# Designing a minibinder against a Treponema primitia PIN domain

The target is a PIN domain protein from Treponema primitia, possibly one domain of a longer chain.

Target sequence: MEKVFIDSDIILDVLLYRDPFALPAAELFELGSNSNVQLFTTPVVLANVFYMLRKSFGNDKAKTKLYELRSIIHIVPINEKTVDSGLSSKFSDFEDSLQYFAAKENKITILVTRNTKDYPIKDMAVQTAEEYIKSRTDGTDG

Starting binder, 66 residues: MEKKSDKRRERKRRFFERMMRYLERLLKIVKKRAKKKGSEKSEKLARFLILLMEDYKEAFKKMMKQ

Folding the sequences together gives this model.
Amino acid sequence: MEKVFIDSDIILDVLLYRDPFALPAAELFELGSNSNVQLFTTPVVLANVFYMLRKSFGNDKAKTKLYELRSIIHIVPINEKTVDSGLSSKFSDFEDSLQYFAAKENKITILVTRNTKDYPIKDMAVQTAEEYIKSRTDGTDG
Amino acid sequence: MEKKSDKRRERKRRFFERMMRYLERLLKIVKKRAKKKGSEKSEKLARFLILLMEDYKEAFKKMMKQ
Repeated sequence: MEKVFIDSDIILDVLLYRDPFALPAAELFELGSNSNVQLFTTPVVLANVFYMLRKSFGNDKAKTKLYELRSIIHIVPINEKTVDSGLSSKFSDFEDSLQYFAAKENKITILVTRNTKDYPIKDMAVQTAEEYIKSRTDGTDG
Repeated sequence: MEKKSDKRRERKRRFFERMMRYLERLLKIVKKRAKKKGSEKSEKLARFLILLMEDYKEAFKKMMKQ
């Protein structure tokens, strides 16, 4: 079972149909429905996603979309330890530090994001959705 | 000026068609997996994909009217 962290951009790429990133993001969600991959994110990411969805679809539809999304992804917590780690780090973006430490605290070693430069770290594989999909060779659904 | 707007609309149309074709193929695969394995996760993804496709059709109609 491979645990994969996804950030706000991955989720928004599919939910807001953002060309050309929406297709590989959709493929990633399909992998998460297989028994070999689990997708994770944080409450902070979901809050950001809701904010953006509300702008595009209004409150009711945004909630419905989050409800359905939540049924296919897992949430890792952000607690005092996570916040303290982020505050002590050298990350230039505090929010990115929260995602990194939440993933690390939950033994997630793969982080999928559109902008890999936002996570200049060496103890995780930081990939785009397209890169992650290509790295899983021998897909029969090619 | 109008020509630039027409090019943006055509790019959006081509992407919409590509995305919908892909989502339709994916939904077919996911539904087969849900039936074959009785997978609750595949059923949930199928519902998510249906919602996504329906909302994209509606959003696309609004974009093309503007």

The site on the target is mostly helical. It includes nonpolar residues (V14, L15, L23, F29, L69, I72), acidic ones (E27, E30, E68), the lysines K61 and K65, and a loop carrying Y17, R18 and D19. The binder meets it with two helices.

All structures and binding changes here are computed predictions, not measurements. Each variant adds binder substitutions to the baseline, the best design so far, and is compared with it.

## Variant 1: F48W

Q: Binder F48, in helix 2, packs against target L15, E68, L69 and I72. Does F48W improve predicted binding?

A: No, it is roughly neutral, and the baseline stays. Tryptophan keeps target L15, E68 and I72, loses L69 and reaches V14 and F29. This largely nonpolar patch seems to accept either aromatic ring.

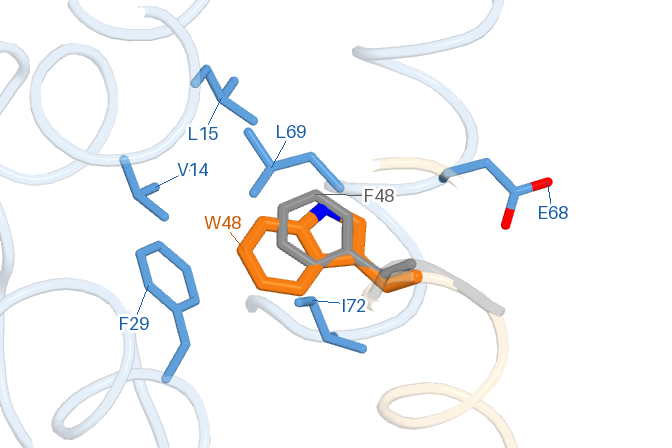
F48W near target V14, F29 and I72, with the old side chain gray, the new one orange and target residues blue. Each close-up shows one of several predicted models, with close polar atoms joined by dashes; the description keeps to bonds found in a majority of the models.

## Variant 2: F48M

Q: Binder F48 again starts against target L15, E68, L69 and I72. True or false: with F48M, the binder is predicted to bind less well than the baseline.

A: True, far less well, so it is dropped. No reliable bound arrangement emerges. Methionine is nonpolar but slim and flexible, which suggests that this patch needs a broad, rigid ring.

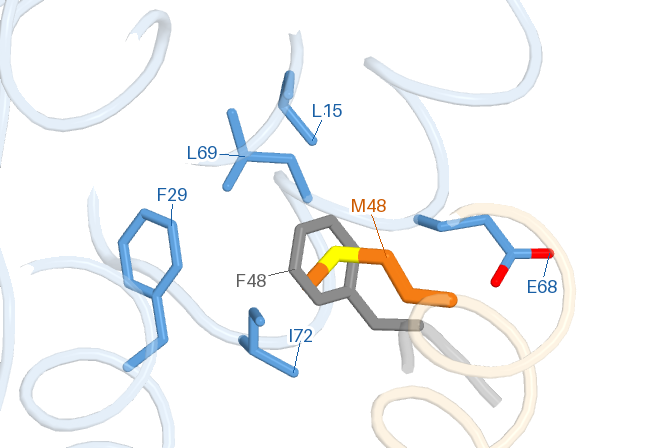
F48M beside target L15, F29, L69 and I72.

## Variant 3: Y22M/K41N

Q: Binder Y22, in helix 1, lies against target L23 and E27, while K41, in helix 2, grazes target S33. Does Y22M/K41N favour predicted binding or disfavour it?

A: It strongly disfavours it, and the baseline stands. The binder's placement becomes uncertain, leaving no contacts to explain the loss or to single out either substitution.

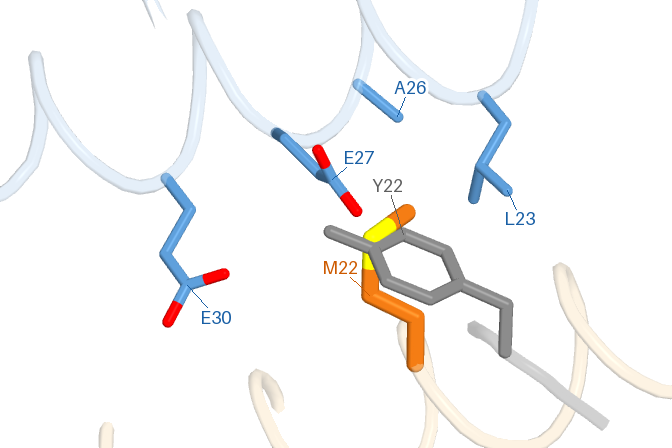
Y22M beside target L23, A26, E27 and E30.

## Variant 4: F15R

Q: Binder F15, in helix 1, rests on target Y17, D19 and A22. Does F15R improve predicted binding?

A: No, it makes it much worse and is discarded. The binder finds no convincing position. A long, charged side chain may be hard to fit against this loop, which has its own arginine, R18.

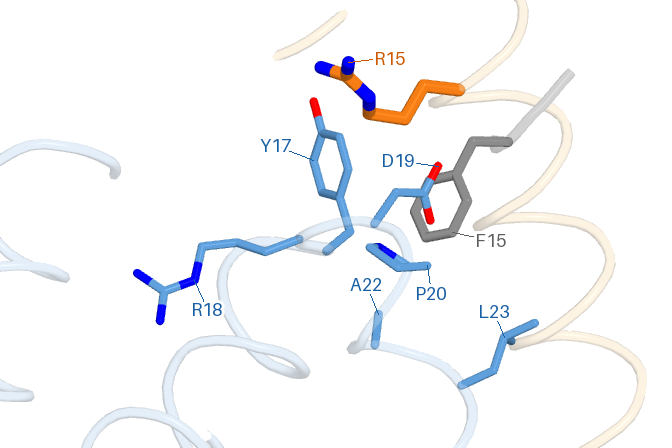
F15R near target Y17, R18, D19 and A22.

## Variant 5: L51K/Y56L

Q: In helix 2, binder L51 touches target T64, K65 and E68, and Y56 packs on target Y17 with a backbone hydrogen bond. True or false: L51K/Y56L weakens predicted binding.

A: True, so the baseline stays. The modelled complex is too uncertain to give contacts. A positive charge near target K65 or the loss of a ring against Y17 could be responsible.

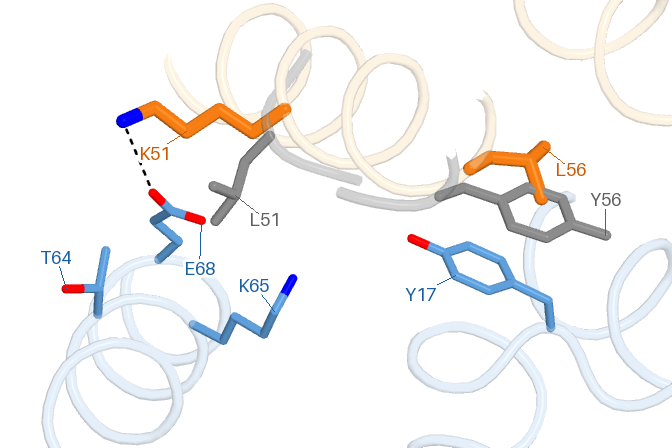
L51K/Y56L with target Y17, T64, K65 and E68.

## Variant 6: I29R/F48W

Q: Binder I29, in helix 1, makes no lasting target contact, and F48 sits on target L15, E68, L69 and I72. Does I29R/F48W favour predicted binding or disfavour it?

A: It favours it, and both substitutions enter the baseline. Binder R29 forms salt bridges with target E27 and E30, and W48 packs on target V14, F29, E68 and I72. Binder R47 loses its salt bridge to E68. Since F48W alone is neutral, the gain probably comes from arginine complementing the acidic patch, alone or in concert with tryptophan.

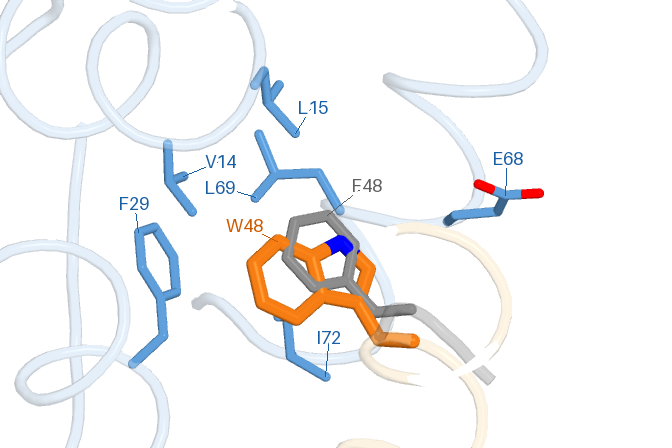
F48W among target V14, F29, E68 and I72.

## Variant 7: L45M

Q: Binder L45, in helix 2, contacts target F29, E30, S33 and I72. Does L45M improve predicted binding?

A: Yes, and it is carried forward. Methionine touches the same residues, while binder W48 gains target L69. The longer, unbranched chain may fit this surface better and let the nearby ring settle.

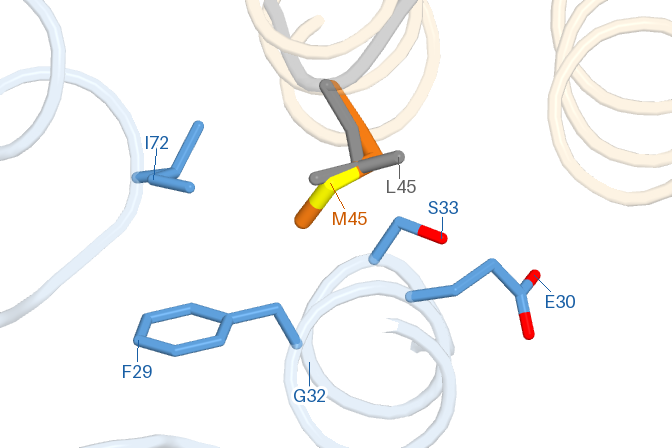
L45M against target F29, E30, S33 and I72.

## Variant 8: F15L/L26A

Q: Binder F15 covers target D19, P20, A22 and L23, and binder L26, also in helix 1, covers target A26, E27 and E30. True or false: F15L/L26A lowers predicted binding.

A: False; it is about equal, and the baseline stays. The leucine keeps only target D19 and the alanine only E30. Binder M19 and Y22 now touch target A26, so neighbours may compensate for the smaller side chains.

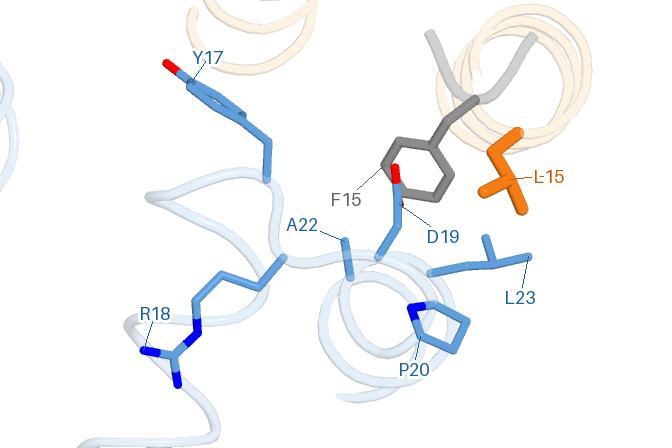
F15L near target D19, P20, A22 and L23.

## Variant 9: Y22D/M45Y

Q: Binder Y22 packs on target L23 and E27, hydrogen bonding to the latter, and M45 meets target F29, E30, S33 and I72. Does Y22D/M45Y favour predicted binding or disfavour it?

A: It disfavours it heavily and is set aside. Binder D22 retains only target L23. Y45 keeps methionine's contacts and adds a hydrogen bond to the backbone of target A26. Aspartate may be repelled by target E27, or tyrosine may be too bulky; the pair cannot be separated.

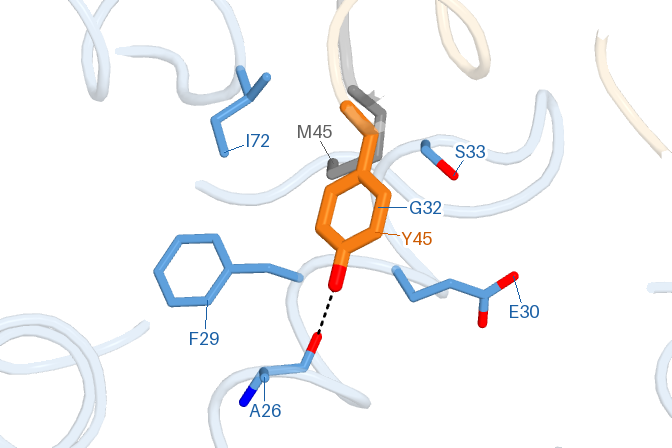
M45Y with target A26, F29, E30, S33 and I72.

## Variant 10: R33V/M45V

Q: Binder R33, in helix 1, makes a salt bridge with target E30 and a hydrogen bond with S33. M45 lies on target F29, E30, S33 and I72. Does R33V/M45V improve predicted binding?

A: No, it is roughly neutral and is not kept. Binder V33 has no stable contact, and V45 retains just target S33 and I72. Fresh packing by binder V30 on target S33 and binder K41 on G32 may offset these losses.

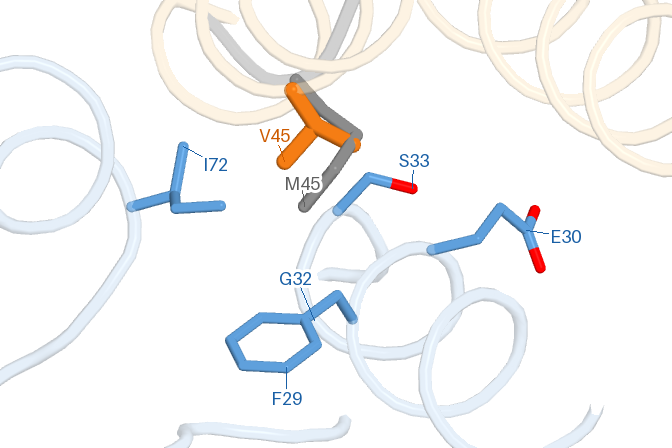
M45V near target F29, S33 and I72.

## Variant 11: V30Y/E58Y

Q: Binder V30, in helix 1, touches target E30, and E58, in helix 2, forms a salt bridge with target K61. True or false: V30Y/E58Y reduces predicted binding.

A: False; it holds about level, and the baseline stays. Binder Y30 hydrogen bonds to target E30 and S33, while Y58 makes no consistent contact. The new bonds and the lost salt bridge may cancel, or neither may matter much.

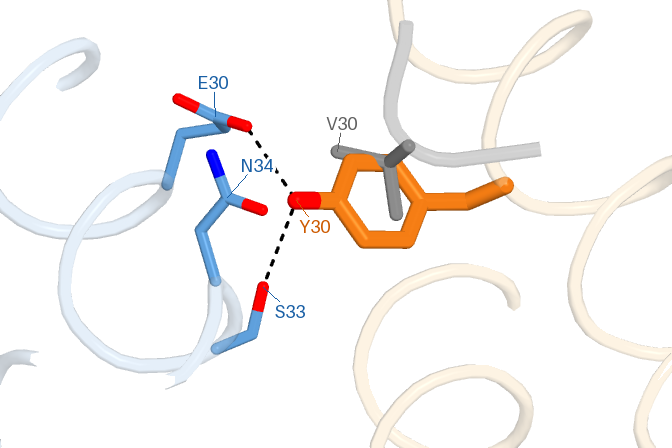
V30Y beside target E30, S33 and N34.

## Variant 12: R29K

Q: Binder R29 makes a salt bridge with target E30. Does R29K favour predicted binding or disfavour it?

A: Neither, it seems, so arginine stays. Lysine preserves the salt bridge and packs against E30, suggesting that the positive charge matters more than the group carrying it.

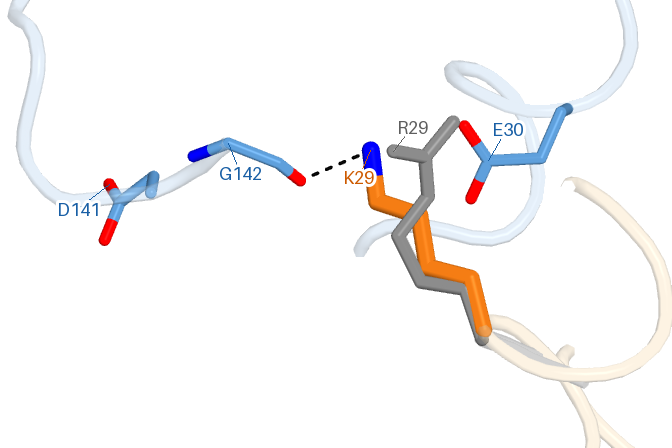
R29K with target E30, D141 and G142.

## Variant 13: V30T/S42A

Q: Binder V30 rests against target E30, and S42, in helix 2, only brushes target S33. Does V30T/S42A improve predicted binding?

A: Yes, and both join the baseline. Threonine, similar to valine in shape, adds a hydroxyl that hydrogen bonds to target E30. Binder A42 still scarcely meets S33, but alanine may stabilize the helix. Either substitution could contribute.

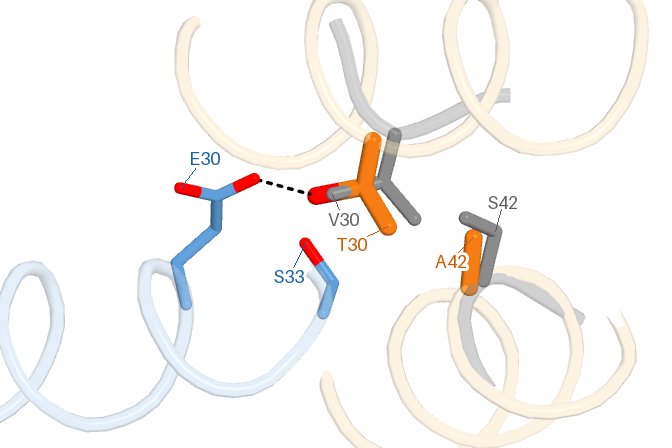
V30T/S42A near target E30 and S33.

## Variant 14: L26M/L51N

Q: Binder L26 packs on target A26, E27 and E30, and L51 on target E68. True or false: with L26M/L51N, predicted binding falls below the baseline.

A: False; it is much the same, and neither is adopted. Methionine keeps leucine's partners, and asparagine adds a hydrogen bond to target E68. That bond may merely replace one with water.

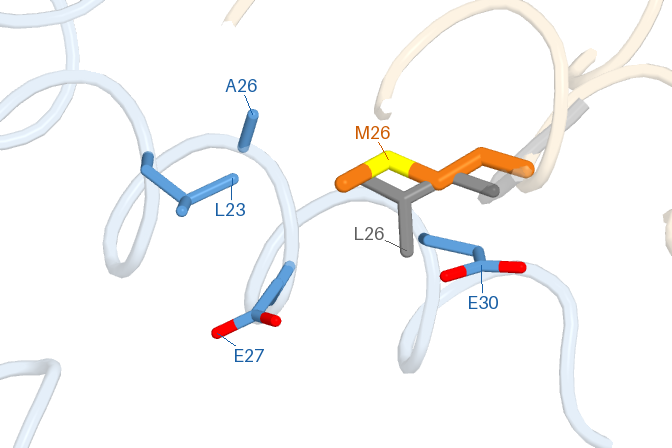
L26M against target A26, E27 and E30.

## Variant 15: Y22L/A59V

Q: Binder Y22 contacts target L23 and hydrogen bonds to E27, while A59, in helix 2, hardly reaches target Y17. Does Y22L/A59V favour predicted binding or disfavour it?

A: It favours it, and the pair is carried forward. Binder L22 keeps only target L23, and V59 packs on target Y17 and F57. Binder R29 has no bridge to E27 afterwards, and Y56 loses its backbone bond to Y17. The added nonpolar packing plausibly outweighs these losses, though neither substitution is tested alone.

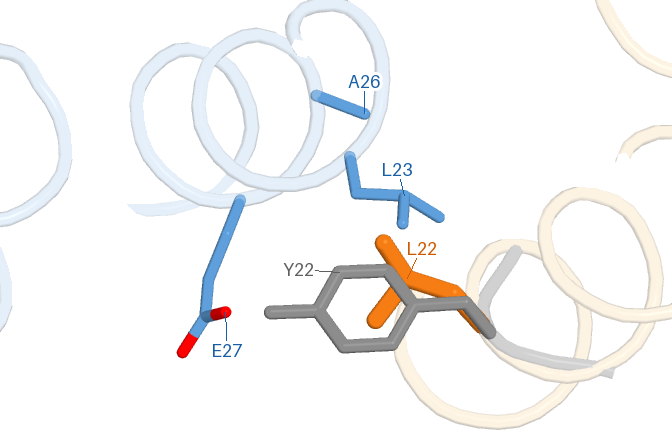
Y22L beside target L23, A26 and E27.

## Variant 16: F15A

Q: Binder F15 spans target R18, D19, P20, A22 and L23. Does F15A improve predicted binding?

A: No, it is roughly neutral, so phenylalanine stays. Alanine touches only target D19, but binder R18 gains a salt bridge to D19 and M19 reaches target A26. The ring appears dispensable, so the earlier loss with F15R more likely reflects arginine itself.

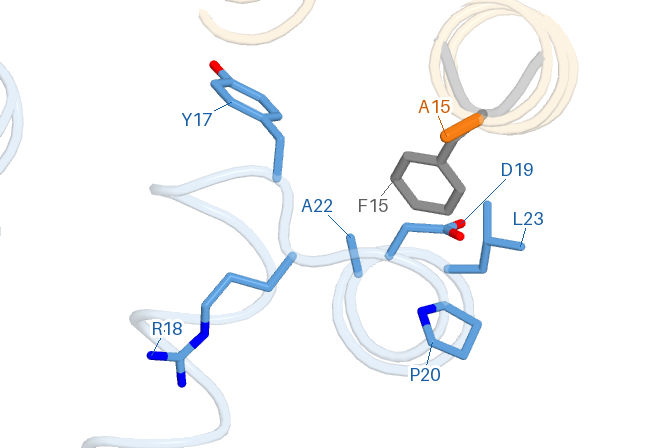
F15A near target R18, D19, P20, A22 and L23.

## Variant 17: K32R/K41Q

Q: Binder K32, in helix 1, has no regular target partner, and K41 hydrogen bonds to the backbone of target G32, N34 and V37. True or false: K32R/K41Q weakens predicted binding.

A: False; it is about unchanged, and the baseline stays. Binder R32 finds no partner either, and Q41 only skims target G32, S33 and S35. The lysine's bonds, probably exposed to water, seem to add little.

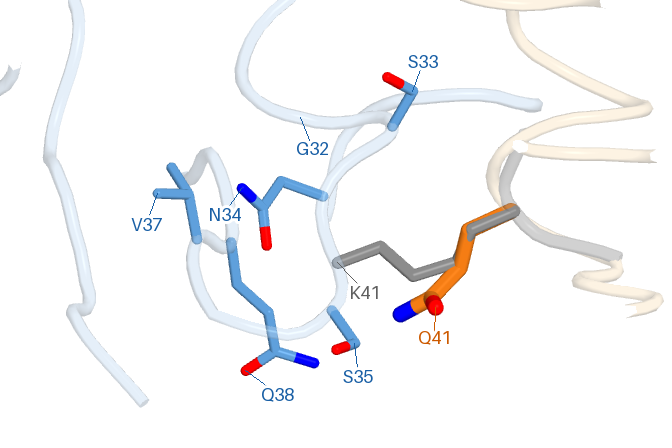
K41Q near target G32, S33, N34, S35 and V37.

## Variant 18: R18I/R29H

Q: Binder R18, in helix 1, lightly touches target L23, and R29 pairs with target E30. Does R18I/R29H favour predicted binding or disfavour it?

A: It sharply disfavours it and is rejected. The binder sits differently, with I18 on target A26, E27 and E30, and H29 without a steady partner. Mostly uncharged histidine may forfeit the salt bridge, or isoleucine may encourage the shift.

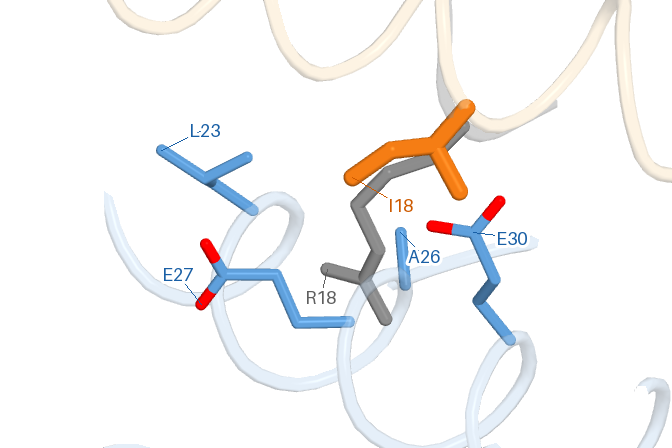
R18I near target A26, E27 and E30, with the old binder overlaid on the new pose.

## What this target wants from a binder

The best design comes from variant 15 and carries Y22L/I29R/V30T/S42A/L45M/F48W/A59V. It is predicted to bind far better than the start, with a confidently modelled interface.

Final sequence: MEKKSDKRRERKRRFFERMMRLLERLLKRTKKRAKKKGSEKAEKMARWLILLMEDYKEVFKKMMKQ

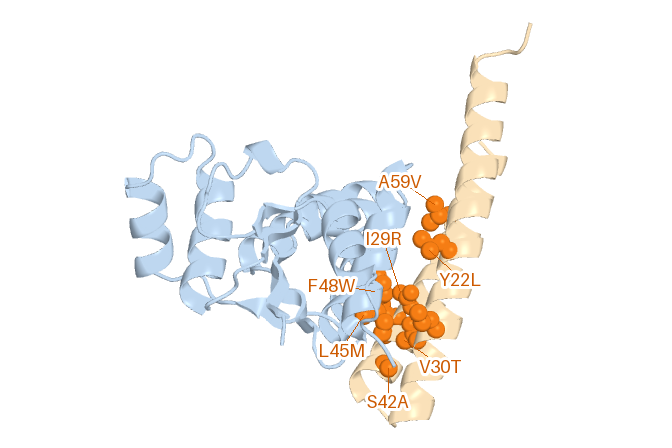
The whole final complex, with the target pale blue, the binder pale orange and side chains that differ from the start as orange spheres.

On binder helix 2, the predictions favour an aromatic ring at 48 and methionine at 45, against the nonpolar patch around target F29 and I72. Binder L52, D55, Y56 and V59 gather around target Y17, and D55 also pairs with target K61 and K65, though 52 and 55 are never varied.

On helix 1, they favour arginine or lysine at 29, facing target E30, with support from binder T30 and R33. Leucine at 22 suits target L23. The evidence for T30, A42, L22 and V59 comes only from paired substitutions. Binder positions 15 and 26 tolerate smaller nonpolar side chains.

The predictions argue against methionine at 48 and arginine at 15, and against the pairs Y22M/K41N, L51K/Y56L, Y22D/M45Y and R18I/R29H. An extra hydrogen bond does not by itself ensure better predicted binding.